Side-chain replacements in a minibinder against a dinitrogenase iron-molybdenum cofactor protein

The target is the dinitrogenase iron-molybdenum cofactor protein from Clostridiaceae.

Target sequence: MRIAVAVTGDIISDHFGHCENYQVFELENGEIIKEENHKNPGHAPGITPPIFVAGLNVEAAIGGTVGQGAVDVMKEAGVDVILGVSGDPRTAAKDYAAGKLSTDADAIKKCGNC

Starting binder sequence: SDEDEEIEKYAKILENFLLRVYKRKKKSESAFKYVYDAIESDSDKNPRYKKKMKKRIEKVKKKLEKLEEEEKS

Structure prediction before any mutation:
């Protein structure tokens, strides 16, 4: 199970698309067995945040807020999008794998820039 | 070159995305349009970069077209 978390300053980023890094955690039996750090490409050529994250081959993406367009793109690629999450990235990844995380409906914004 | 390494890296990301959409939906035409539009809208990259990226994505498109034909047979 591979889970991406948007990270800024070593905590879950409020801005899924404007984070410093996407950290990918691989979990087995509720334990993290591998961690990857992927610098946000930012200005990457033709790469949008949802495409980038889905292209990391993750089952889920975790962050604070993001626009509905980005959610739709990740869902098209089979990525479960979990929003309204804060705190420690590793704790969030473990909580998702344990079935303890769900999307906060208020975290979804209509803003195209989110 | 650094540009060629960047092209290779991000072409792989785009390929992974397109394959995931195909595996889920068994079609990918709208996802390809989204990717092509994202490449064209990037004002900071030169035409050489965009041309190479589109060539890489076209290879992915041909691979998927072959898979679609095989699944219908």
């Amino acid at each position: 199970m591979r889970i991406a978390v948007a990270v800024t300053g070593d905590i879950i980023s409020d801005h899924f698309g404007h984070c410093e890094n996407y950290q990918v955690f691989e979990l087995e039996n509720g334990e993290i067995i591998k961690e990857e750090n992927h610098k946000n490409p930012g200005h990457a050529p033709g790469i949008t945040p949802p495409i980038f994250v889905a292209g990391l081959n993750v089952e889920a993406a975790i962050g604070g807020t993001v626009g509905q367009g980005a959610v739709d793109v990740m869902k098209e690629a089979g990525v479960d999008v979990i929003l309204g999450v804060s705190g420690d990235p590793r704790t969030a990844a473990k909580d998702y794998a344990a079935g303890k995380l769900s999307t906060d409906a208020d975290a979804i914004k209509k803003c195209g820039n989110c | 070159s650094d540009e060629d390494e960047e092209i290779e890296k991000y072409a792989k990301i785009l390929e992974n995305f397109l394959l995931r959409v195909y595996k889920r939906k068994k079609k990918s035409e709208s996802a390809f349009k989204y990717v092509y539009d994202a490449i064209e809208s990037d004002s900071d990259k030169n035409p050489r970069y965009k041309k190479k990226m589109k060539k890489r994505i076209e290879k992915v498109k041909k691979k998927l077209e072959k898979l679609e034909e095989e699944e219908k047979s």

All structures and outcomes here are computed predictions about the binding interface, not measurements.

Problem. The starting binder is the first template, the design against which a mutant is judged. What does the replacement L14I, in its first helix, do?

Solution. Predicted binding is improved. Leucine touches target I47, while isoleucine also reaches target G46. Binder I39 joins in against target P45 and G46, although binder Y10, I13 and V21 give up some packing. Branching closer to the backbone may suit this target loop while keeping the position nonpolar. L14I enters the template.

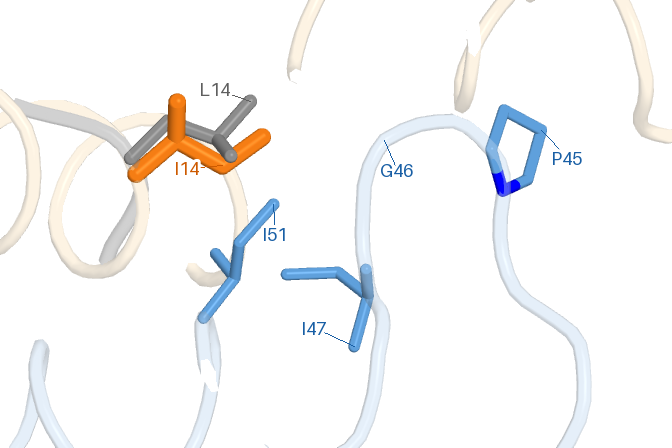
L14I beside target P45, G46, I47 and I51, with the old side chain gray, the new one orange and target residues blue. In every panel, a dashed line is a polar contact in that particular model; the text goes by what most predictions agree on, which may be fewer bonds.

Problem. How does K45Y, in a binder loop, compare with the new template?

Solution. It ranks about the same and is not kept. Lysine rests against target P45, whereas tyrosine finds no lasting partner, and binder V21 regains target E76. The lysine contact seems to contribute little.

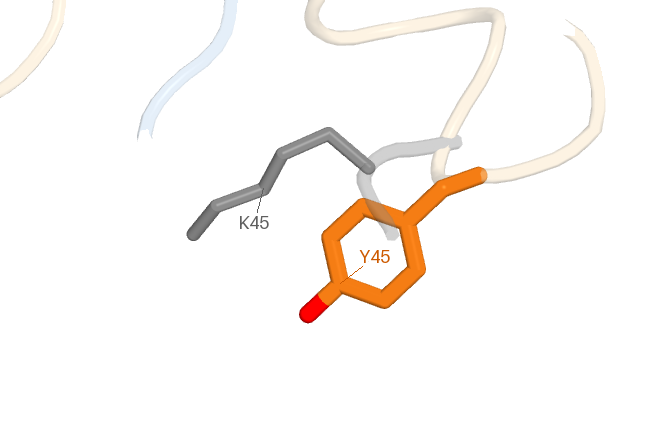
K45Y, with the old binder laid onto the new pose and no target residue near enough to draw.

Problem. What happens when Y10W and R20Y are made together in the binder's first helix?

Solution. The mutant ranks far lower and is dropped. In the template, Y10 lies against target P41, A44 and I47, and R20 hydrogen-bonds to the backbone of target V58 and A77. The mutant cannot be placed reliably on the target, so its contacts are unknown. Tryptophan may be too bulky, or tyrosine a poor substitute for arginine's bonding, but the effects cannot be separated.

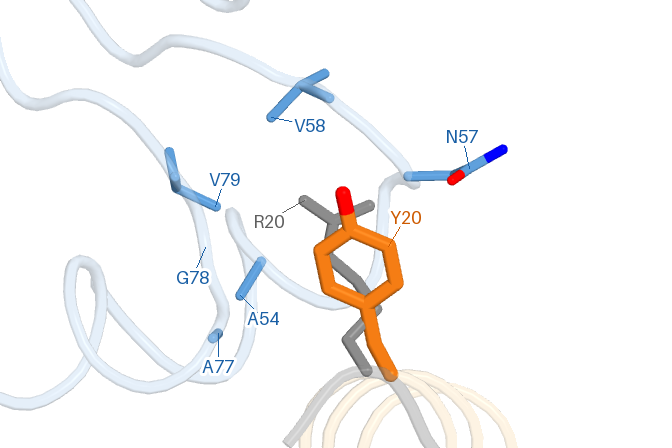
R20Y with target A54, N57, V58, A77, G78 and V79.

Problem. How does the binder fare with Y10F in helix 1, Y34M in helix 2 and K45Y in the loop that follows?

Solution. Predicted binding is essentially unchanged, so the template stays. F10 still covers target P41, A44 and I47. M34 preserves the packing on target I51 and V73 but lacks tyrosine's hydrogen bond to target T48, while Y45 now meets target A44 and P45. Preserving the nonpolar contacts may be enough to hold the rank.

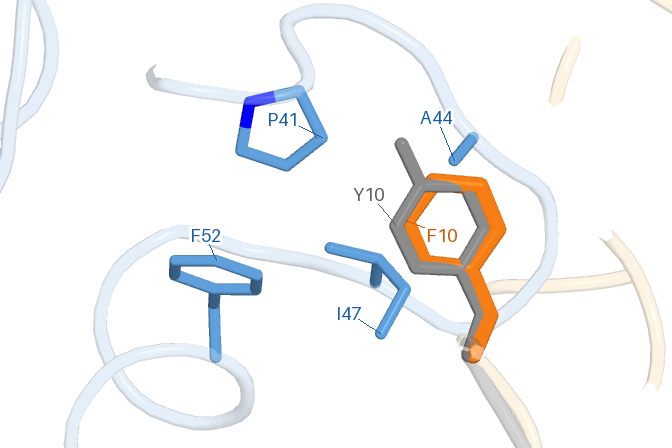
Y10F with target P41, A44, I47 and F52.

Problem. I13V in helix 1 and V35A in helix 2 both shorten a binder side chain. What follows?

Solution. Predicted binding is greatly reduced, and neither is adopted. I13 touches target F52 and G55, whereas V13 touches target I47, I51 and F52. Binder position 35 only grazes target G46 and I51, before and after. These contacts do not explain so large a drop; looser packing within the binder is one possibility.

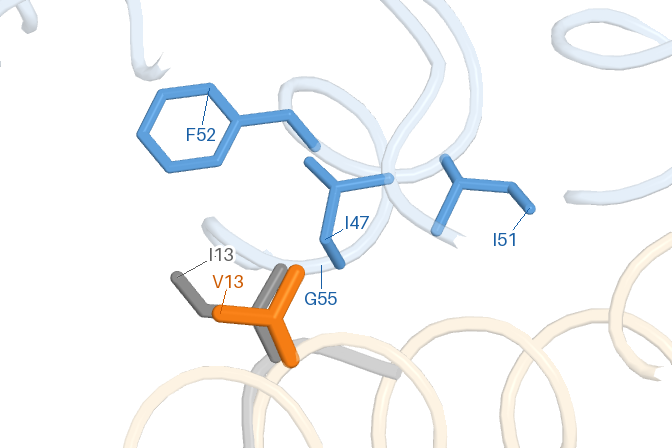
I13V with target I47, I51, F52 and G55.

Problem. Where does a mutant with F17M in helix 1 and I39L in helix 2 rank?

Solution. It ranks lower and is set aside. The F17 ring spans target I51, A54, V73 and A77, a nonpolar patch formed by two helices, but methionine reaches only I51 and A54. L39 keeps the contacts with target P45 and G46, although binder I14 loses G46 and binder K45 loses P45. Poorer coverage of the patch is a plausible cause, though F17M is not tested alone.

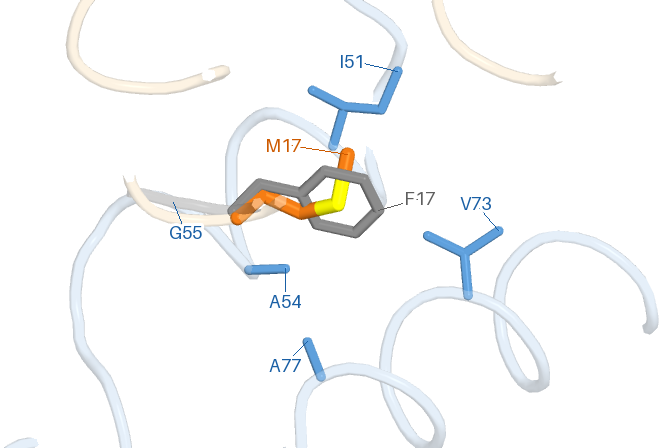
F17M with target I51, A54, G55, V73 and A77.

Problem. What is the effect of I13H with R20I, both in the binder's first helix?

Solution. The rank holds about level, and the template stands. H13 keeps target F52 and trades target G55 for I47. I20 lies against target G55 and N57 but cannot make arginine's hydrogen bonds to the backbone of target V58 and A77. Binder R24 takes over those bonds and also bonds to target N57, which may offset the loss.

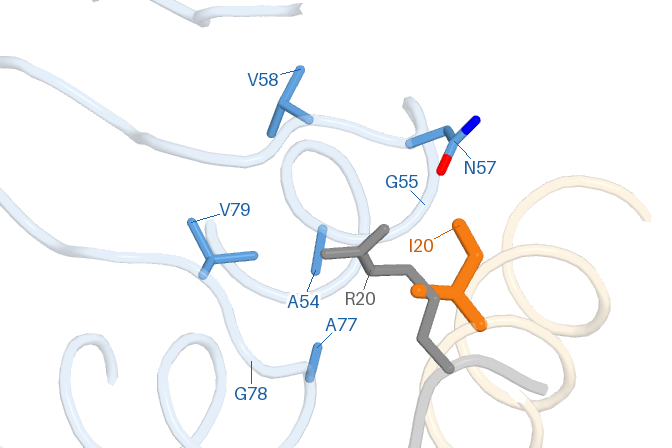
R20I with target G55, N57, V58, A77 and their neighbours.

Problem. What does R20F do on its own?

Solution. It sharply reduces predicted binding and is discarded. Phenylalanine retains only the contact with target N57, and binder N16 loses its hydrogen bond to target G55. The bonds to the backbone of target V58 and A77 vanish, and this time binder R24 does not step in. Comparison with the R20I mutant suggests that this stretch of backbone needs a hydrogen-bond donor, whichever binder position supplies it.

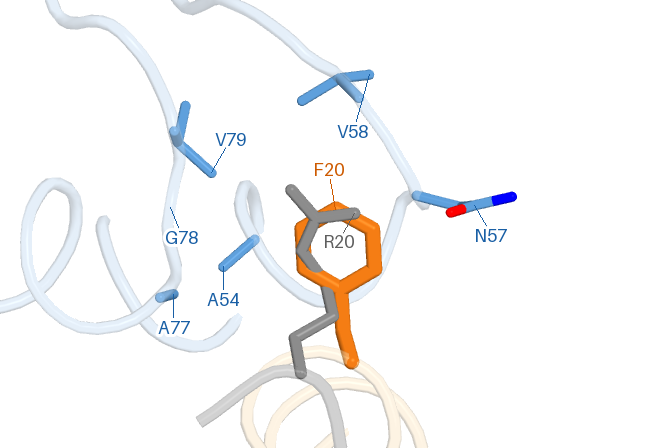
R20F with target A54, N57, V58, A77, G78 and V79.

Problem. How does the binder respond to I13V, F17Q and R24E, all along helix 1?

Solution. It ranks far below the template, which is retained. No dependable bound arrangement emerges, so only the old contacts offer clues. Glutamine puts a polar amide where F17 covers nonpolar target side chains, and glutamate cannot donate R24's hydrogen bond to the backbone of target K75. Either could contribute, as could shortening I13 beside target F52 and G55.

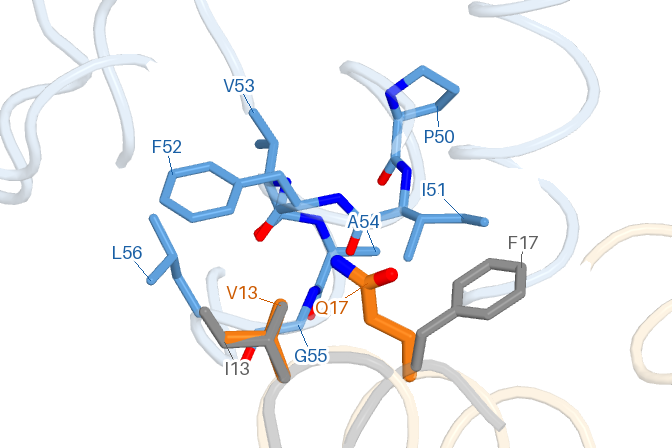
F17Q and I13V laid onto the earlier design's pose, with target residues P50 through L56.

Problem. What comes of pairing I13V with I14Q, its neighbour in the binder?

Solution. Predicted binding is reduced, and the pair is not carried forward. V13 keeps target F52 and G55 and adds I47. Q14 hydrogen-bonds to the backbone of target G46 but gives up isoleucine's packing on G46 and I47, while binder Y34 loses its hold on target T48 and I51. The new polar bond apparently does not repay these losses, though valine may share responsibility.

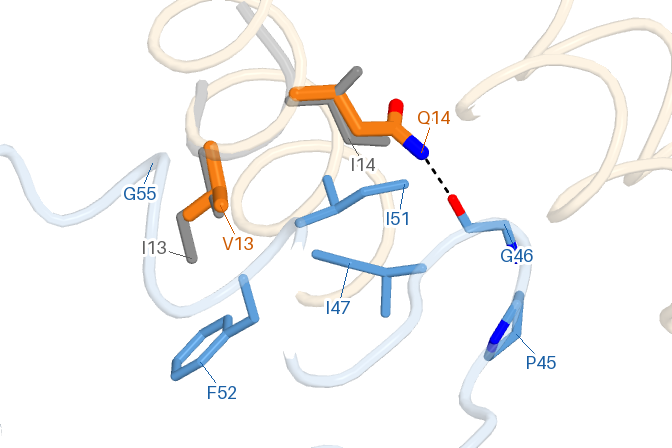
I13V and I14Q with target P45, G46, I47, I51, F52 and G55.

Problem. How do A38S in the binder's second helix and D44M in the following loop affect the prediction?

Solution. They leave predicted binding much as it was, and the template does not change. Serine stays against target G46, like alanine, and adds a hydrogen bond to its backbone. Binder position 44 hardly reaches target H43 with either side chain. The added bond may only compensate for those serine would otherwise make with water.

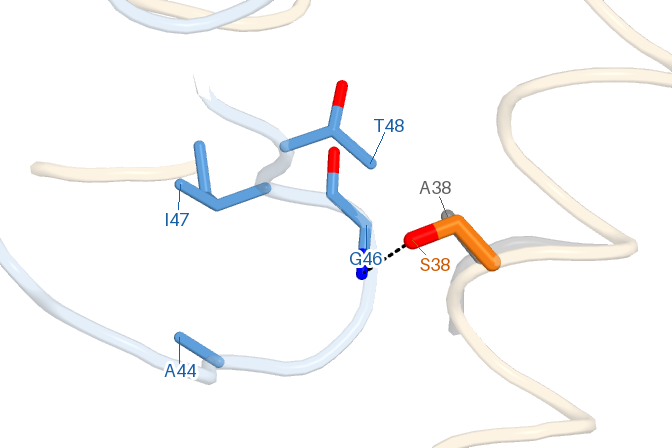
A38S with target A44, G46, I47 and T48.

Problem. A mutant combines A38L in helix 2 with the loop replacements K27S and K45Y. Where does it rank?

Solution. It ranks higher, and all three pass into the template. Where lysine touches only target P45, Y45 lies along target H43, A44 and P45 and hydrogen-bonds to the H43 backbone. L38 just brushes target G46, T48 and I51, and binder position 27 has no stable contact either way. The tyrosine's wider reach may help, but K45Y alone is neutral, so any benefit seems to depend on its companions.

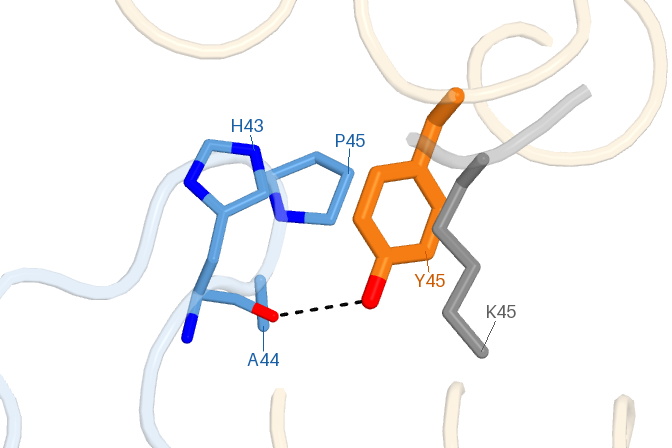
K45Y with target H43, A44 and P45.

Problem. Starting from this template, what do N16R and V21Q in helix 1 do?

Solution. Predicted binding is strongly reduced, and both are left behind. R16 keeps asparagine's hydrogen bond to the backbone of target G55 but loses target N57. Valine sits against target E76 and A77, which glutamine scarcely reaches, and binder K25 also stops packing against E76. Compact side chains may fit these sites better than long, flexible ones.

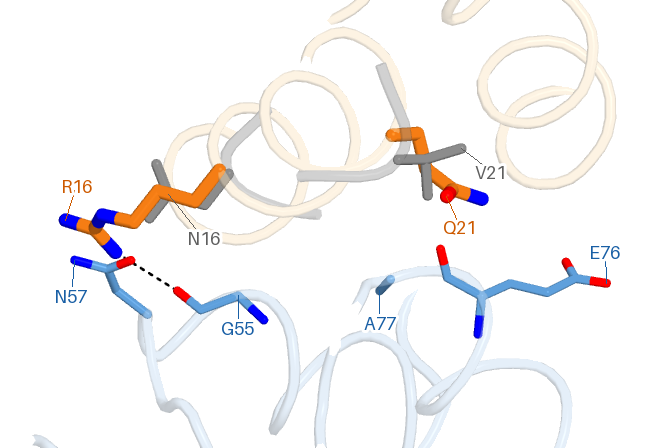
N16R and V21Q with target G55, N57, E76 and A77.

Problem. D2P, at the start of helix 1, and D42A, in a loop, each remove a negative charge from the binder. What is the result?

Solution. Predicted binding is improved, and the mutant becomes the template. A42 exchanges aspartate's hydrogen bond to target H43 for packing on target P45. Binder I14 and L38 settle onto target G46, while binder Y45 lets go of H43. A small nonpolar residue may suit the target's proline. Binder position 2 stays off the interface, but an indirect contribution cannot be excluded.

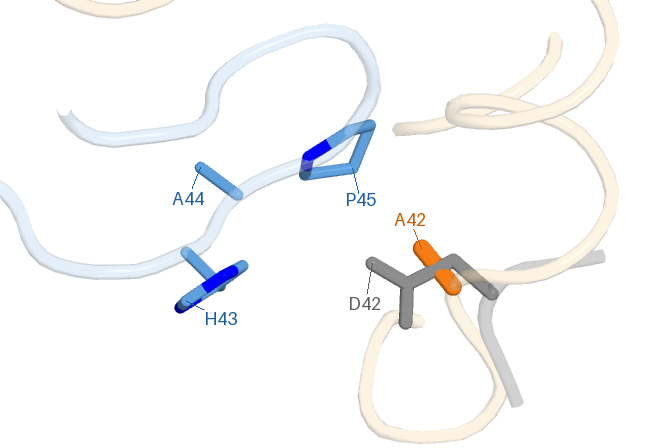
D42A with target H43, A44 and P45.

Problem. How does the binder fare with D44G in a loop and K54R in helix 3?

Solution. It ranks far lower, so the template is kept. Neither position holds a lasting contact with the target before or after, and the scattered shifts elsewhere do not explain the result. Glycine might loosen the loop that carries binder A42 and Y45, but that is conjecture.

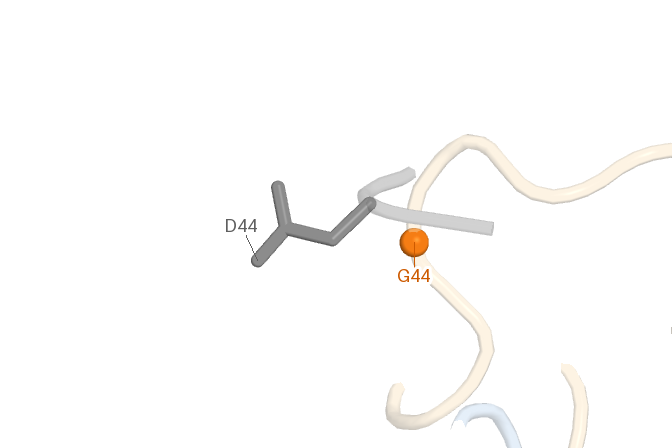
D44G, with the old binder laid onto the new pose and no target residue within drawing range.

Problem. What follows from I14K and F17I in the binder's first helix, together with L38Q in its second?

Solution. Predicted binding is much reduced, and none is retained. K14 swaps packing on target G46 and I47 for a hydrogen bond to the G46 backbone. I17 touches target I51, A54 and G55 but misses V73 and A77, and Q38 moves from target G46 and T48 to I51. The losses echo those of I14Q and F17M, again suggesting that nonpolar coverage matters, although no single replacement is isolated.

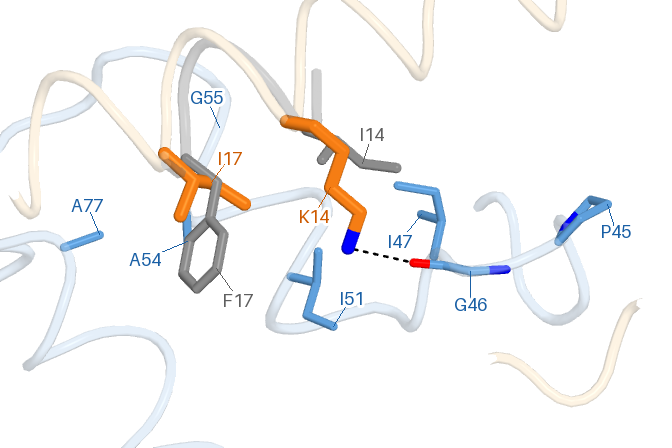
F17I and I14K with target G46, I47, I51, A54, G55 and A77.

Problem. What does Y10F do alone in the current template?

Solution. Predicted binding is effectively unchanged, and tyrosine stays. Both rings rest on target P41, A44 and I47, and no other contact shifts. The hydroxyl therefore appears dispensable.

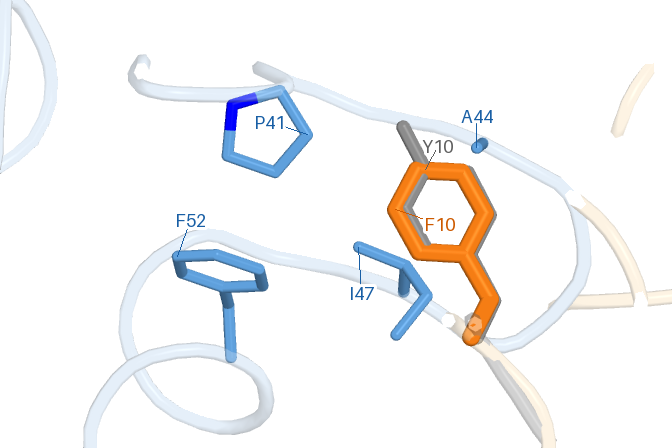
Y10F beside target P41, A44, I47 and F52.

Problem. Where do E5K in helix 1 and S30A in helix 2 leave the binder?

Solution. It ranks roughly level with the template, and neither is taken up. Binder position 5 has no regular target partner with either charge, and alanine merely removes serine's glancing contact with target E76. Both sites seem peripheral.

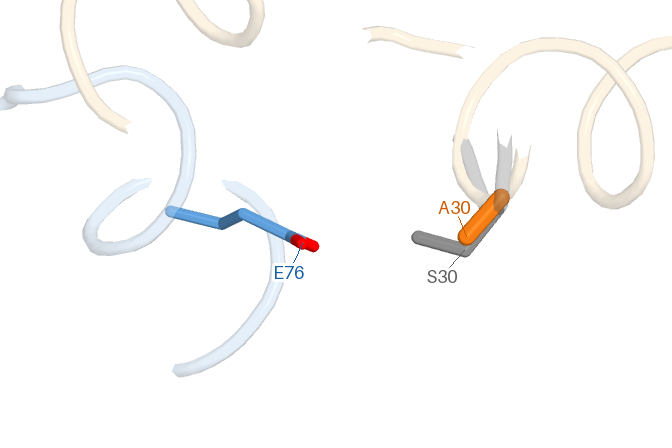
S30A with target E76.

Problem. What is the outcome of R24L in the binder's first helix with K50E and M53Y in its third?

Solution. The mutant ranks far lower and is not kept. L24 still touches target A77 but loses target G78 and arginine's hydrogen bond to the backbone of target E76. Binder V21 and K25 also stop packing against E76. E50 loses a faint contact with target P45, while Y53 bonds to the P45 backbone and meets target G46. The losses around E76 plausibly outweigh that gain, though any of the replacements could be involved.

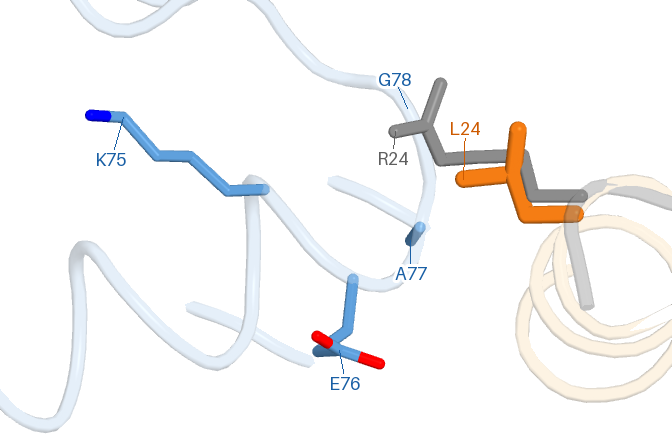
R24L with target K75, E76, A77 and G78.

The best design overall carries D2P, L14I, K27S, A38L, D42A and K45Y, and it ranks far higher than the starting binder.

Final binder sequence: SPEDEEIEKYAKIIENFLLRVYKRKKSSESAFKYVYDLIESASDYNPRYKKKMKKRIEKVKKKLEKLEEEEKS

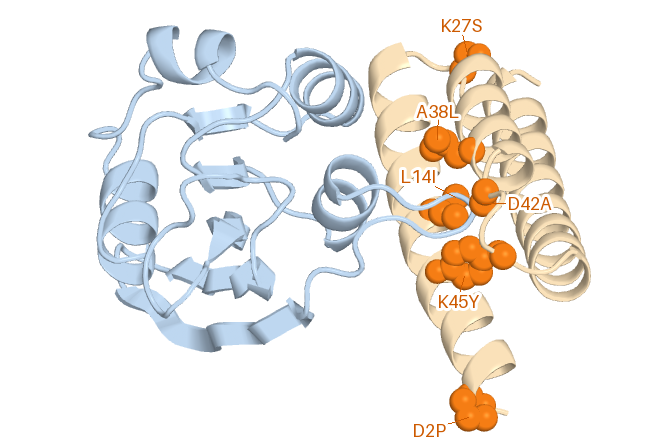
The whole final complex, with the target pale blue, the binder pale orange and side chains that differ from the start as orange spheres.

The predictions favor a binder whose first helix covers the target's nonpolar surface. That means tyrosine or phenylalanine at binder position 10, isoleucine at 13 and 14 around target I47, and phenylalanine at 17 reaching from target I51 and A54 across to V73 and A77, with binder Y34 alongside.

They also favor hydrogen-bond donors facing the target's backbone: binder N16 at target G55, binder R20 at target V58, A77 and G78, and binder R24 at target E76. Binder V21 packs against that glutamate, and binder K25 forms a salt bridge with it. Around target P45 and G46, the preferred combination is binder L38, I39, A42, Y45 and Y49, which offer mostly nonpolar surfaces.

The predictions disfavor leaving the backbone of target V58 and A77 without a donor. Less certainly, because the replacements come in groups, they disfavor valine at binder position 13, polar residues at 14 or 21, smaller side chains at 17 or 35, arginine at 16, loss of arginine at 24 and glycine at 44. A new hydrogen bond that costs existing packing tends to be a poor trade in these models.